# Side-chain changes in a minibinder against ThiS

Thiamine biosynthesis protein ThiS, the target: MTTITVNGEPHHSSTQPSVADLVEKILGVRIAPDGTLPDGTTLGIAVAVNSVVIPRADWGHEHLVDEDAVEIVSATQGG

Starting minibinder, 79 residues: MEEEEKRIRKKLEEIIELIKDPITMTISLIKLLPAVGKGGPTKEDVRQIARKLKMIILLSKALIKQTREFIKLVREKNQ

The two are predicted to dock like this:
Amino acid sequence: MTTITVNGEPHHSSTQPSVADLVEKILGVRIAPDGTLPDGTTLGIAVAVNSVVIPRADWGHEHLVDEDAVEIVSATQGG
Amino acid sequence: MEEEEKRIRKKLEEIIELIKDPITMTISLIKLLPAVGKGGPTKEDVRQIARKLKMIILLSKALIKQTREFIKLVREKNQ
């Protein structure tokens, strides 16, 4: 059981998720290990863990632990 | 000899990709400001702006770190 915060809100997982797993769950999308969408485009967000940016290439390898503070911020505007 | 050039090129490519994130986030913030409602920003608007600003700072710090690593790599090549 892993408990983290995402943008200040509690988030629980029964496994130790990667950053990629979290992004897929929060945004409801599938992403490649390098952070690209199935159509080859780049997801327009940035992710930091404990105030340290996790580059897209590392999302699949960076795993979250209890009490990690995750910030996910979108660079795209809806609509 | 060719391996060192390859490492330098790879690091430069990583920096170029990293540069895109703070630029994209800044453009997103600039576009957000006019869209804030006519009665001024809501509490949620302020939170969104603050998250984008913080992430721009964090992305800029990561860029500086990667650039310093690149400079170090180039200096090692010249010695």

The binder sets two helices against the target's strands around A46 and V73 and the neighboring loops. From helix 2, M55 rests on target A46, V47, A48, E71 and V73. Salt bridges join binder D21, on helix 1, to target R56 and binder K54 to target E71.

All structures and binding effects described here are computed, not measured. Each round alters the parent, meaning the best design so far.

## Round 1: L32V, L58V, L59Q

On binder helix 2, L58 touches target S51 and L59 lies against target A46 and V53. L32, on helix 1, has no lasting contact. The variant is a poorer predicted binder and cannot be placed reliably. Shortening one leucine and making its neighbor polar probably weakens the nonpolar packing.

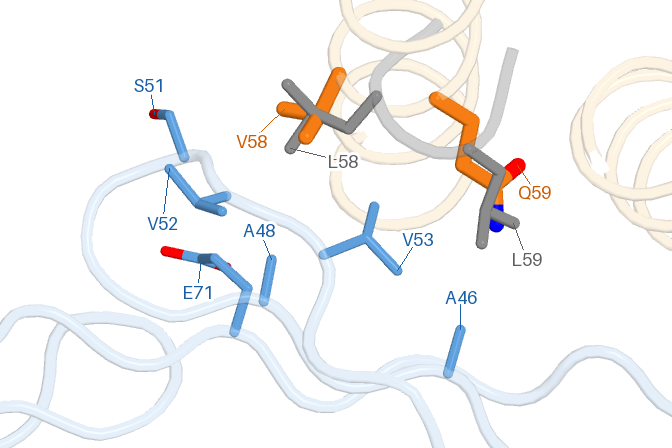
Binder L58V and L59Q near target A46, S51 and V53, with old side chains gray, new ones orange and target residues blue. These views use one predicted model apiece and draw its polar contacts as dashes; the text goes by what most predictions agree on, which may be fewer bonds.

## Round 2: K54E, L58T

Binder K54 pairs with target E71, and L58 meets target S51. The changes are expected to reduce affinity sharply, and no dependable pose emerges. A glutamate facing E71 would turn attraction into repulsion, while threonine offers less nonpolar surface than leucine. Either could be responsible.

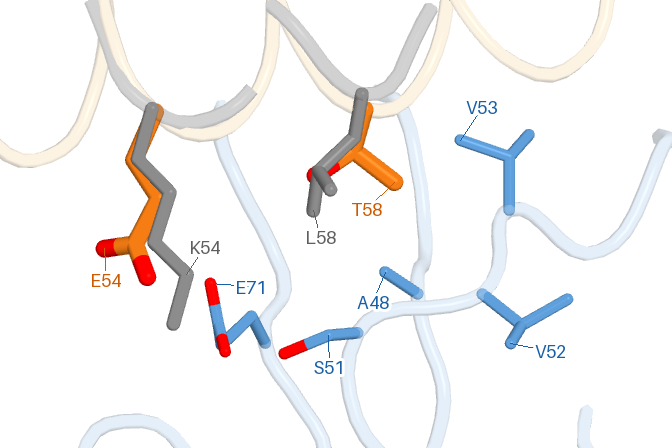
Binder K54E and L58T near target S51 and E71, superposed on the parent's pose.

## Round 3: D21W, T24L, L32T

In binder helix 1, D21 pairs with target R56, T24 touches target A75 and L32 has no regular partner. The calculation disfavors the combination and leaves its position uncertain. Tryptophan cannot form the salt bridge and needs much more room, which may explain the loss.

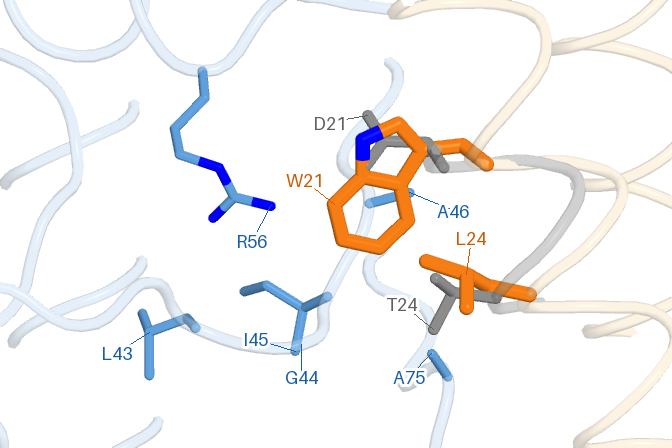
Binder D21W and T24L near target A46, R56 and A75.

## Round 4: D21V, K31F, L58K

These changes replace binder D21, the partner of target R56, along with K31, which grazes target Q77, and L58, beside target S51. They are predicted to destabilize the complex greatly, with no trustworthy binding geometry. Plausibly it is costly both to remove the acid opposite R56 and to put a charge where leucine sat.

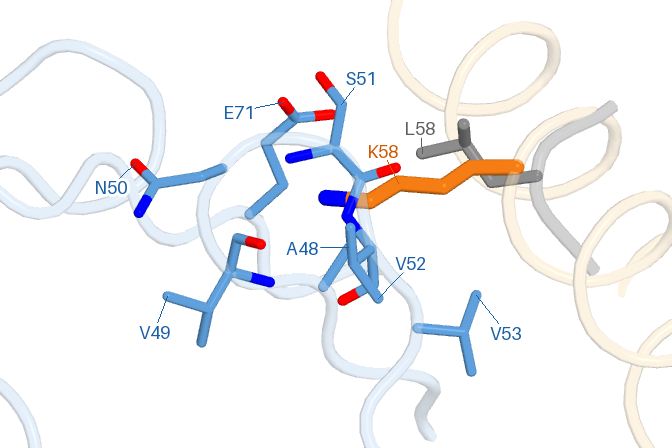
Binder L58K near target S51, V53 and E71, superposed on the parent's pose.

## Round 5: D21R, M25H

Binder D21 bridges to target R56, while M25 spreads over target V73, S74 and A75. This is a much poorer predicted binder, without a credible pose. Arginine would likely repel R56, and a polar histidine ring may be an awkward cover for valine and alanine.

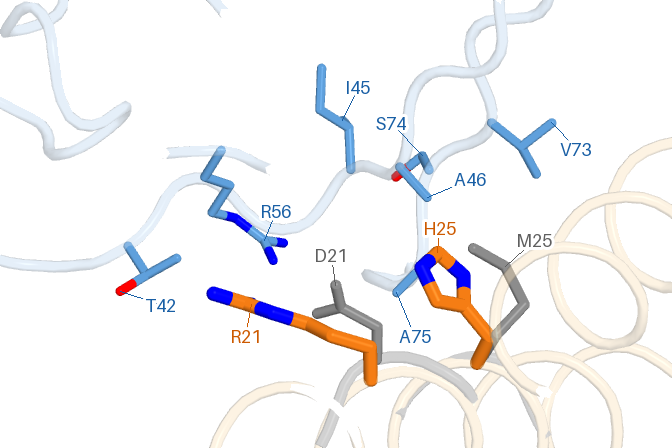
Binder D21R and M25H near target R56, V73 and A75, superposed on the parent's pose.

## Round 6: T24N, M25I, A62K

Binder T24 touches target A75, M25 covers target V73 through A75, and A62, on helix 2, meets target V53. The set is expected to enhance affinity and becomes the parent.

N24 stays on A75, and I25 keeps V73 and A75. K62 reaches across target V53 and P55 and hydrogen-bonds to the V53 backbone. Binder R51 gains target V73, while binder S28 loses its hydrogen bond and packing with A75, and L59 leaves target A46. Lysine's longer reach may contribute, though no change is tested alone.

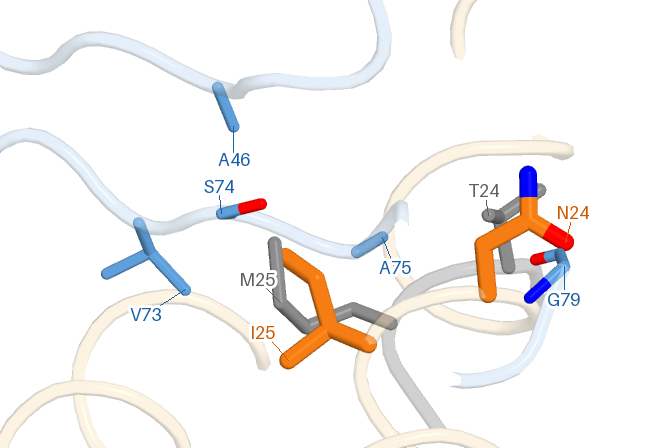
Binder T24N and M25I near target V73, S74 and A75.

## Round 7: L18F, N24Y, S28M

Along binder helix 1, L18 brushes target V53, N24 rests on target A75 and S28 skims target S74. The variant is strongly disfavored by the calculation, and its placement is unresolved. Every replacement is larger, so crowding is a reasonable inference.

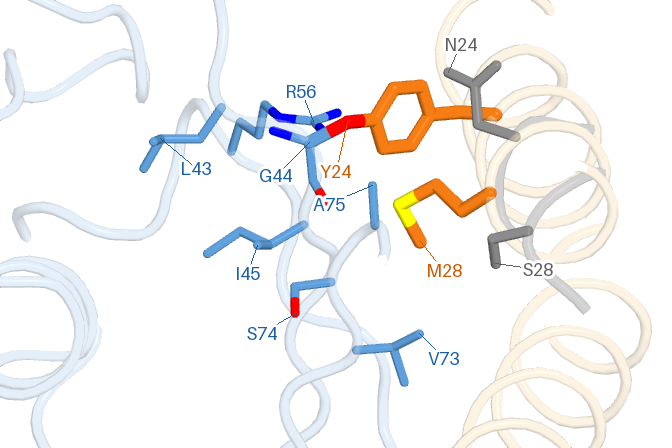
Binder N24Y and S28M near target V73, S74 and A75.

## Round 8: K31P, L58F, K62Q

Binder K31 touches target G78, L58 touches target S51, and K62 lies across target V53 and P55, bonding to the V53 backbone. A large reduction in affinity is expected, and the model finds no reliable pose. Proline may disrupt helix 1, obscuring any effect of the bulkier phenylalanine or shorter glutamine.

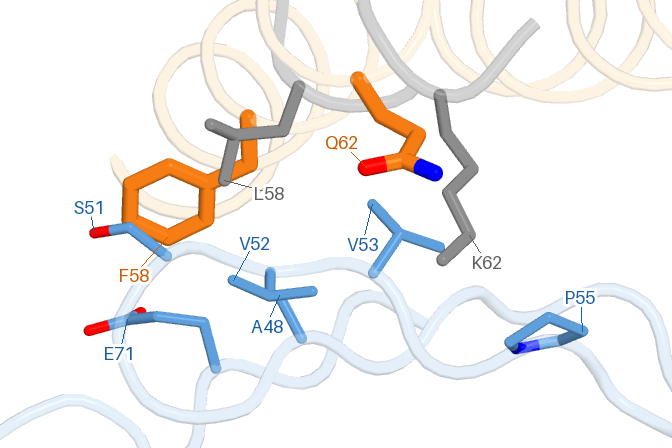
Binder L58F and K62Q near target S51, V53 and P55.

## Round 9: L18V, K54Y, K62L

Binder L18 lightly contacts target V53, K54 pairs with target E71, and K62 engages target V53 and P55. Together the changes are predicted to destabilize the complex.

V18 loses touch with the target, and Y54 hydrogen-bonds to target S51 instead of pairing with E71. L62 keeps its packing on V53 but loses P55 and the backbone bond. Binder R51 takes up a salt bridge with E71, apparently too little compensation.

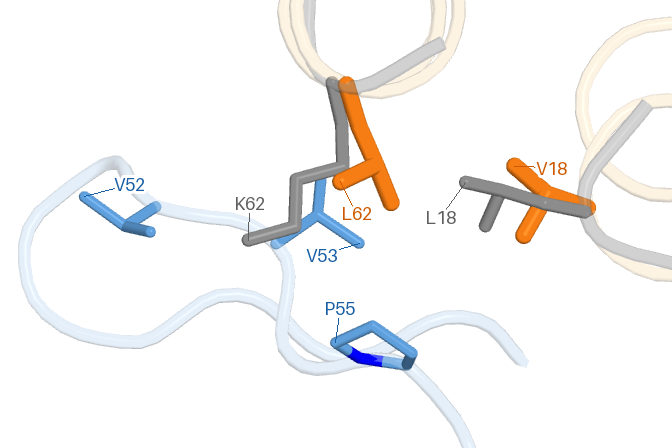
Binder L18V and K62L near target V53 and P55.

## Round 10: E14P, R51D, K54E

Binder E14, in helix 1, has no persistent contact. On helix 2, R51 hydrogen-bonds to target N7 and touches target V73, and K54 pairs with target E71. The result is a far poorer predicted binder with no settled pose. Added acids near E71 probably repel it, and proline may also distort the helix.

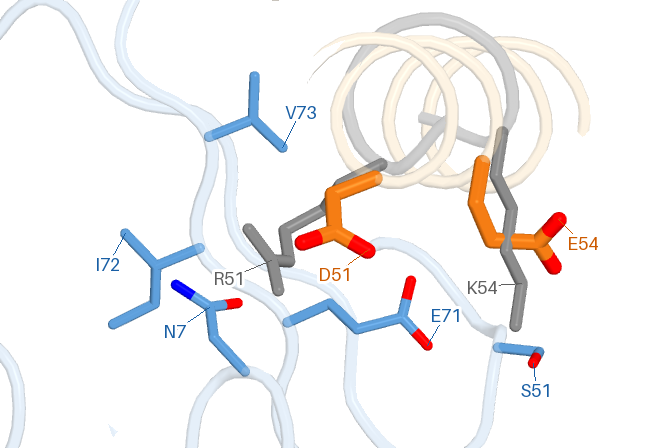
Binder R51D and K54E near target N7, E71 and V73, superposed on the parent's pose.

## Round 11: E2S, K20G, R51M

Binder E2, at the N terminus, and K20, in helix 1, have no lasting contacts. R51 lies against target N7 and V73, with a hydrogen bond to N7. The calculation favors this variant, which is carried forward.

M51 keeps the packing without the hydrogen bond, suggesting that a flexible nonpolar chain suffices. S2 and G20 remain unengaged. Binder E17 now touches target P55 and bonds to the backbone of target R56, although binder E14 approaches the like-charged target D58. The gain could come from either helix.

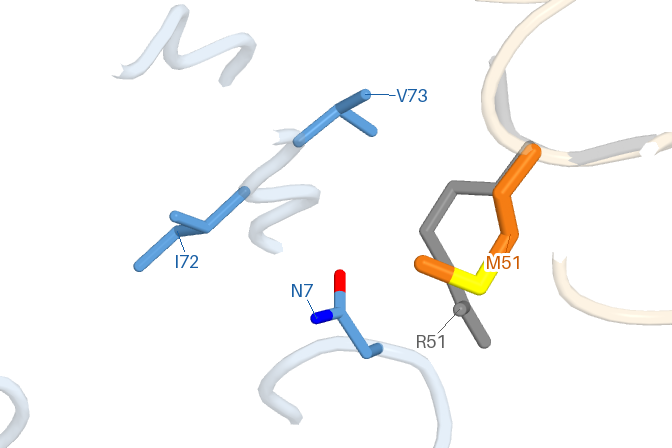
Binder R51M near target N7, I72 and V73.

## Round 12: E14N, S28N, K54R

Binder E14 touches target P55 close to D58, and S28 grazes target S74 and T76. K54 pairs with target E71 and hydrogen-bonds to target S51. Affinity is expected to fall substantially, and the pose is uncertain. Charge does not explain this, since arginine stays positive and N14 removes a possible repulsion. Larger side chains at 28 or 54 may fit badly.

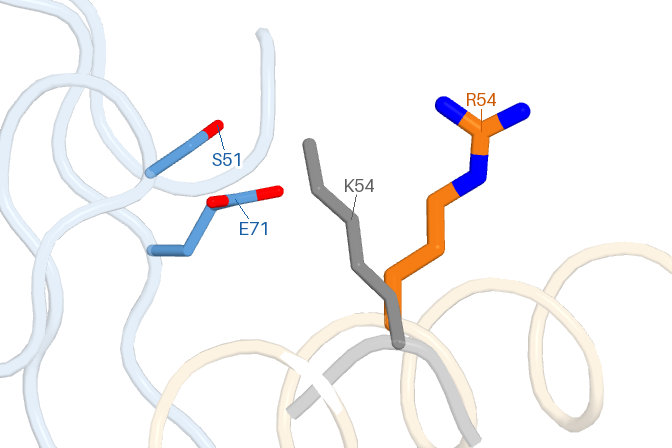
Binder K54R near target S51 and E71, superposed on the parent's pose.

## Round 13: P22M, V46L, K54H

Binder P22, in helix 1, and V46, in helix 2, make no regular target contact, whereas K54 engages target S51 and E71. These changes are predicted to stabilize the complex and pass into the parent.

H54 hydrogen-bonds to E71, so a salt bridge seems unnecessary there. Binder K52 bonds to the backbone of target S74, and binder E17 leaves target P55. M22 and L46 stay off the target but might help by steadying the binder's fold.

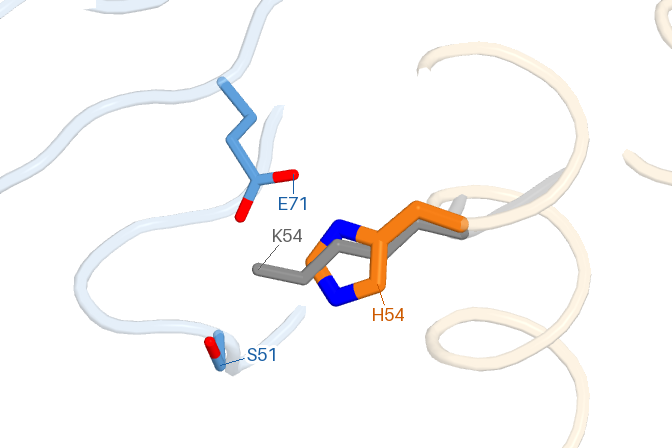
Binder K54H near target S51 and E71.

## Round 14: G39H, Q66S

Neither binder G39, in helix 1, nor Q66, in helix 2, has a consistent target contact. The variant is a better predicted binder and replaces the parent. The new residues also stay clear of the target, and binder K62 loses its hydrogen bond to the target V53 backbone. The contacts do not explain the gain.

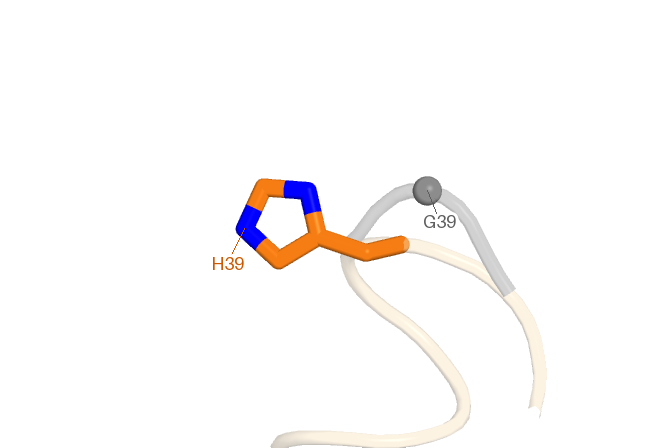
Binder G39H, with no target residue close enough to draw.

## Round 15: E17K, L18F

Binder E17 lies against target R56, forming a salt bridge and a bond to its backbone, while L18 just reaches target V53. The pair is heavily disfavored by the calculation and yields no dependable pose. Lysine would probably repel R56. However, L18F also accompanies the large predicted loss in round 7, so its bulk may share the blame.

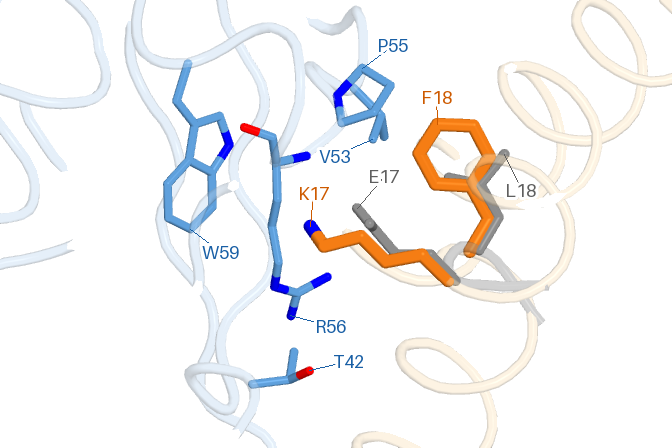
Binder E17K and L18F near target V53, P55 and R56, superposed on the parent's pose.

## Round 16: R9A, E13K, P41A

Binder R9 and E13, in helix 1, and P41, in the connecting loop, have no sustained target contacts. Predicted affinity is essentially unchanged, and the parent is retained.

The replacements remain unengaged. Binder D21 gains target A46, K10 loses a salt bridge with target D58, and E17 loses its packing and backbone bond with target R56. These shifts may be minor or may offset one another.

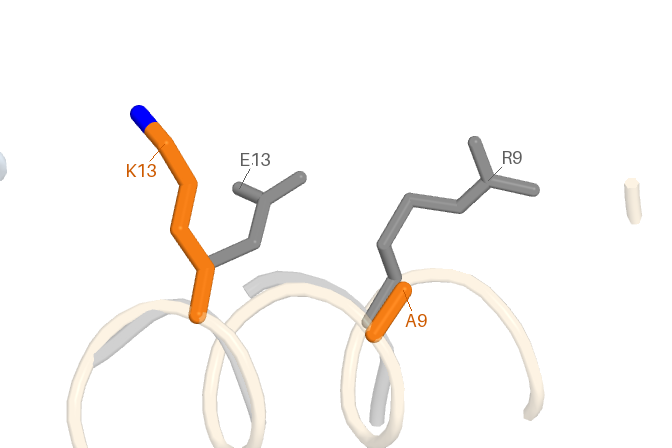
Binder R9A and E13K, with no target residue close enough to draw.

## The resulting design and what ThiS wants

The best design comes from round 14 and carries E2S, K20G, P22M, T24N, M25I, G39H, V46L, R51M, K54H, A62K and Q66S. It is a far better predicted binder than the start, with a confidently modelled interface.

Final sequence: MSEEEKRIRKKLEEIIELIGDMINITISLIKLLPAVGKHGPTKEDLRQIAMKLHMIILLSKKLIKSTREFIKLVREKNQ

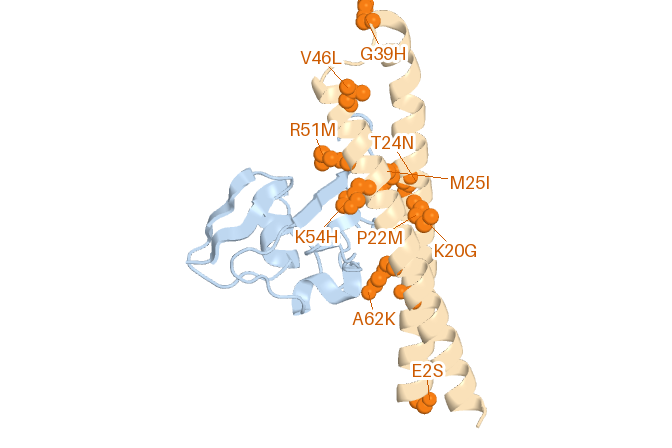
The final complex, with the target pale blue, the binder pale orange and side chains that differ from the start as orange spheres.

The predictions favor a nonpolar center: binder M55 across the target strands, L58 against target S51, L59 on target A46 and V53, and I25 and M51 on target V73. M55 is never varied, so its importance is inferred from its contacts. Every variant replacing L58 is disfavored, though always with other changes.

Around this center, the predictions favor acids at binder 17 and 21 for target R56, and a compact hydrogen-bonding residue such as histidine at 54 for target E71. Lysine suits binder 62, covering target V53 and P55, and small polar residues suit 24 and 28 beside target A75. Binder K10 pairs with target D58, and K52 bonds to the backbone of target S74.

The calculations argue against positive charge facing target R56, acids near target E71, larger side chains at binder 18 and 28, and new prolines within helix 1. Because the changes come in groups, each of these preferences remains an inference.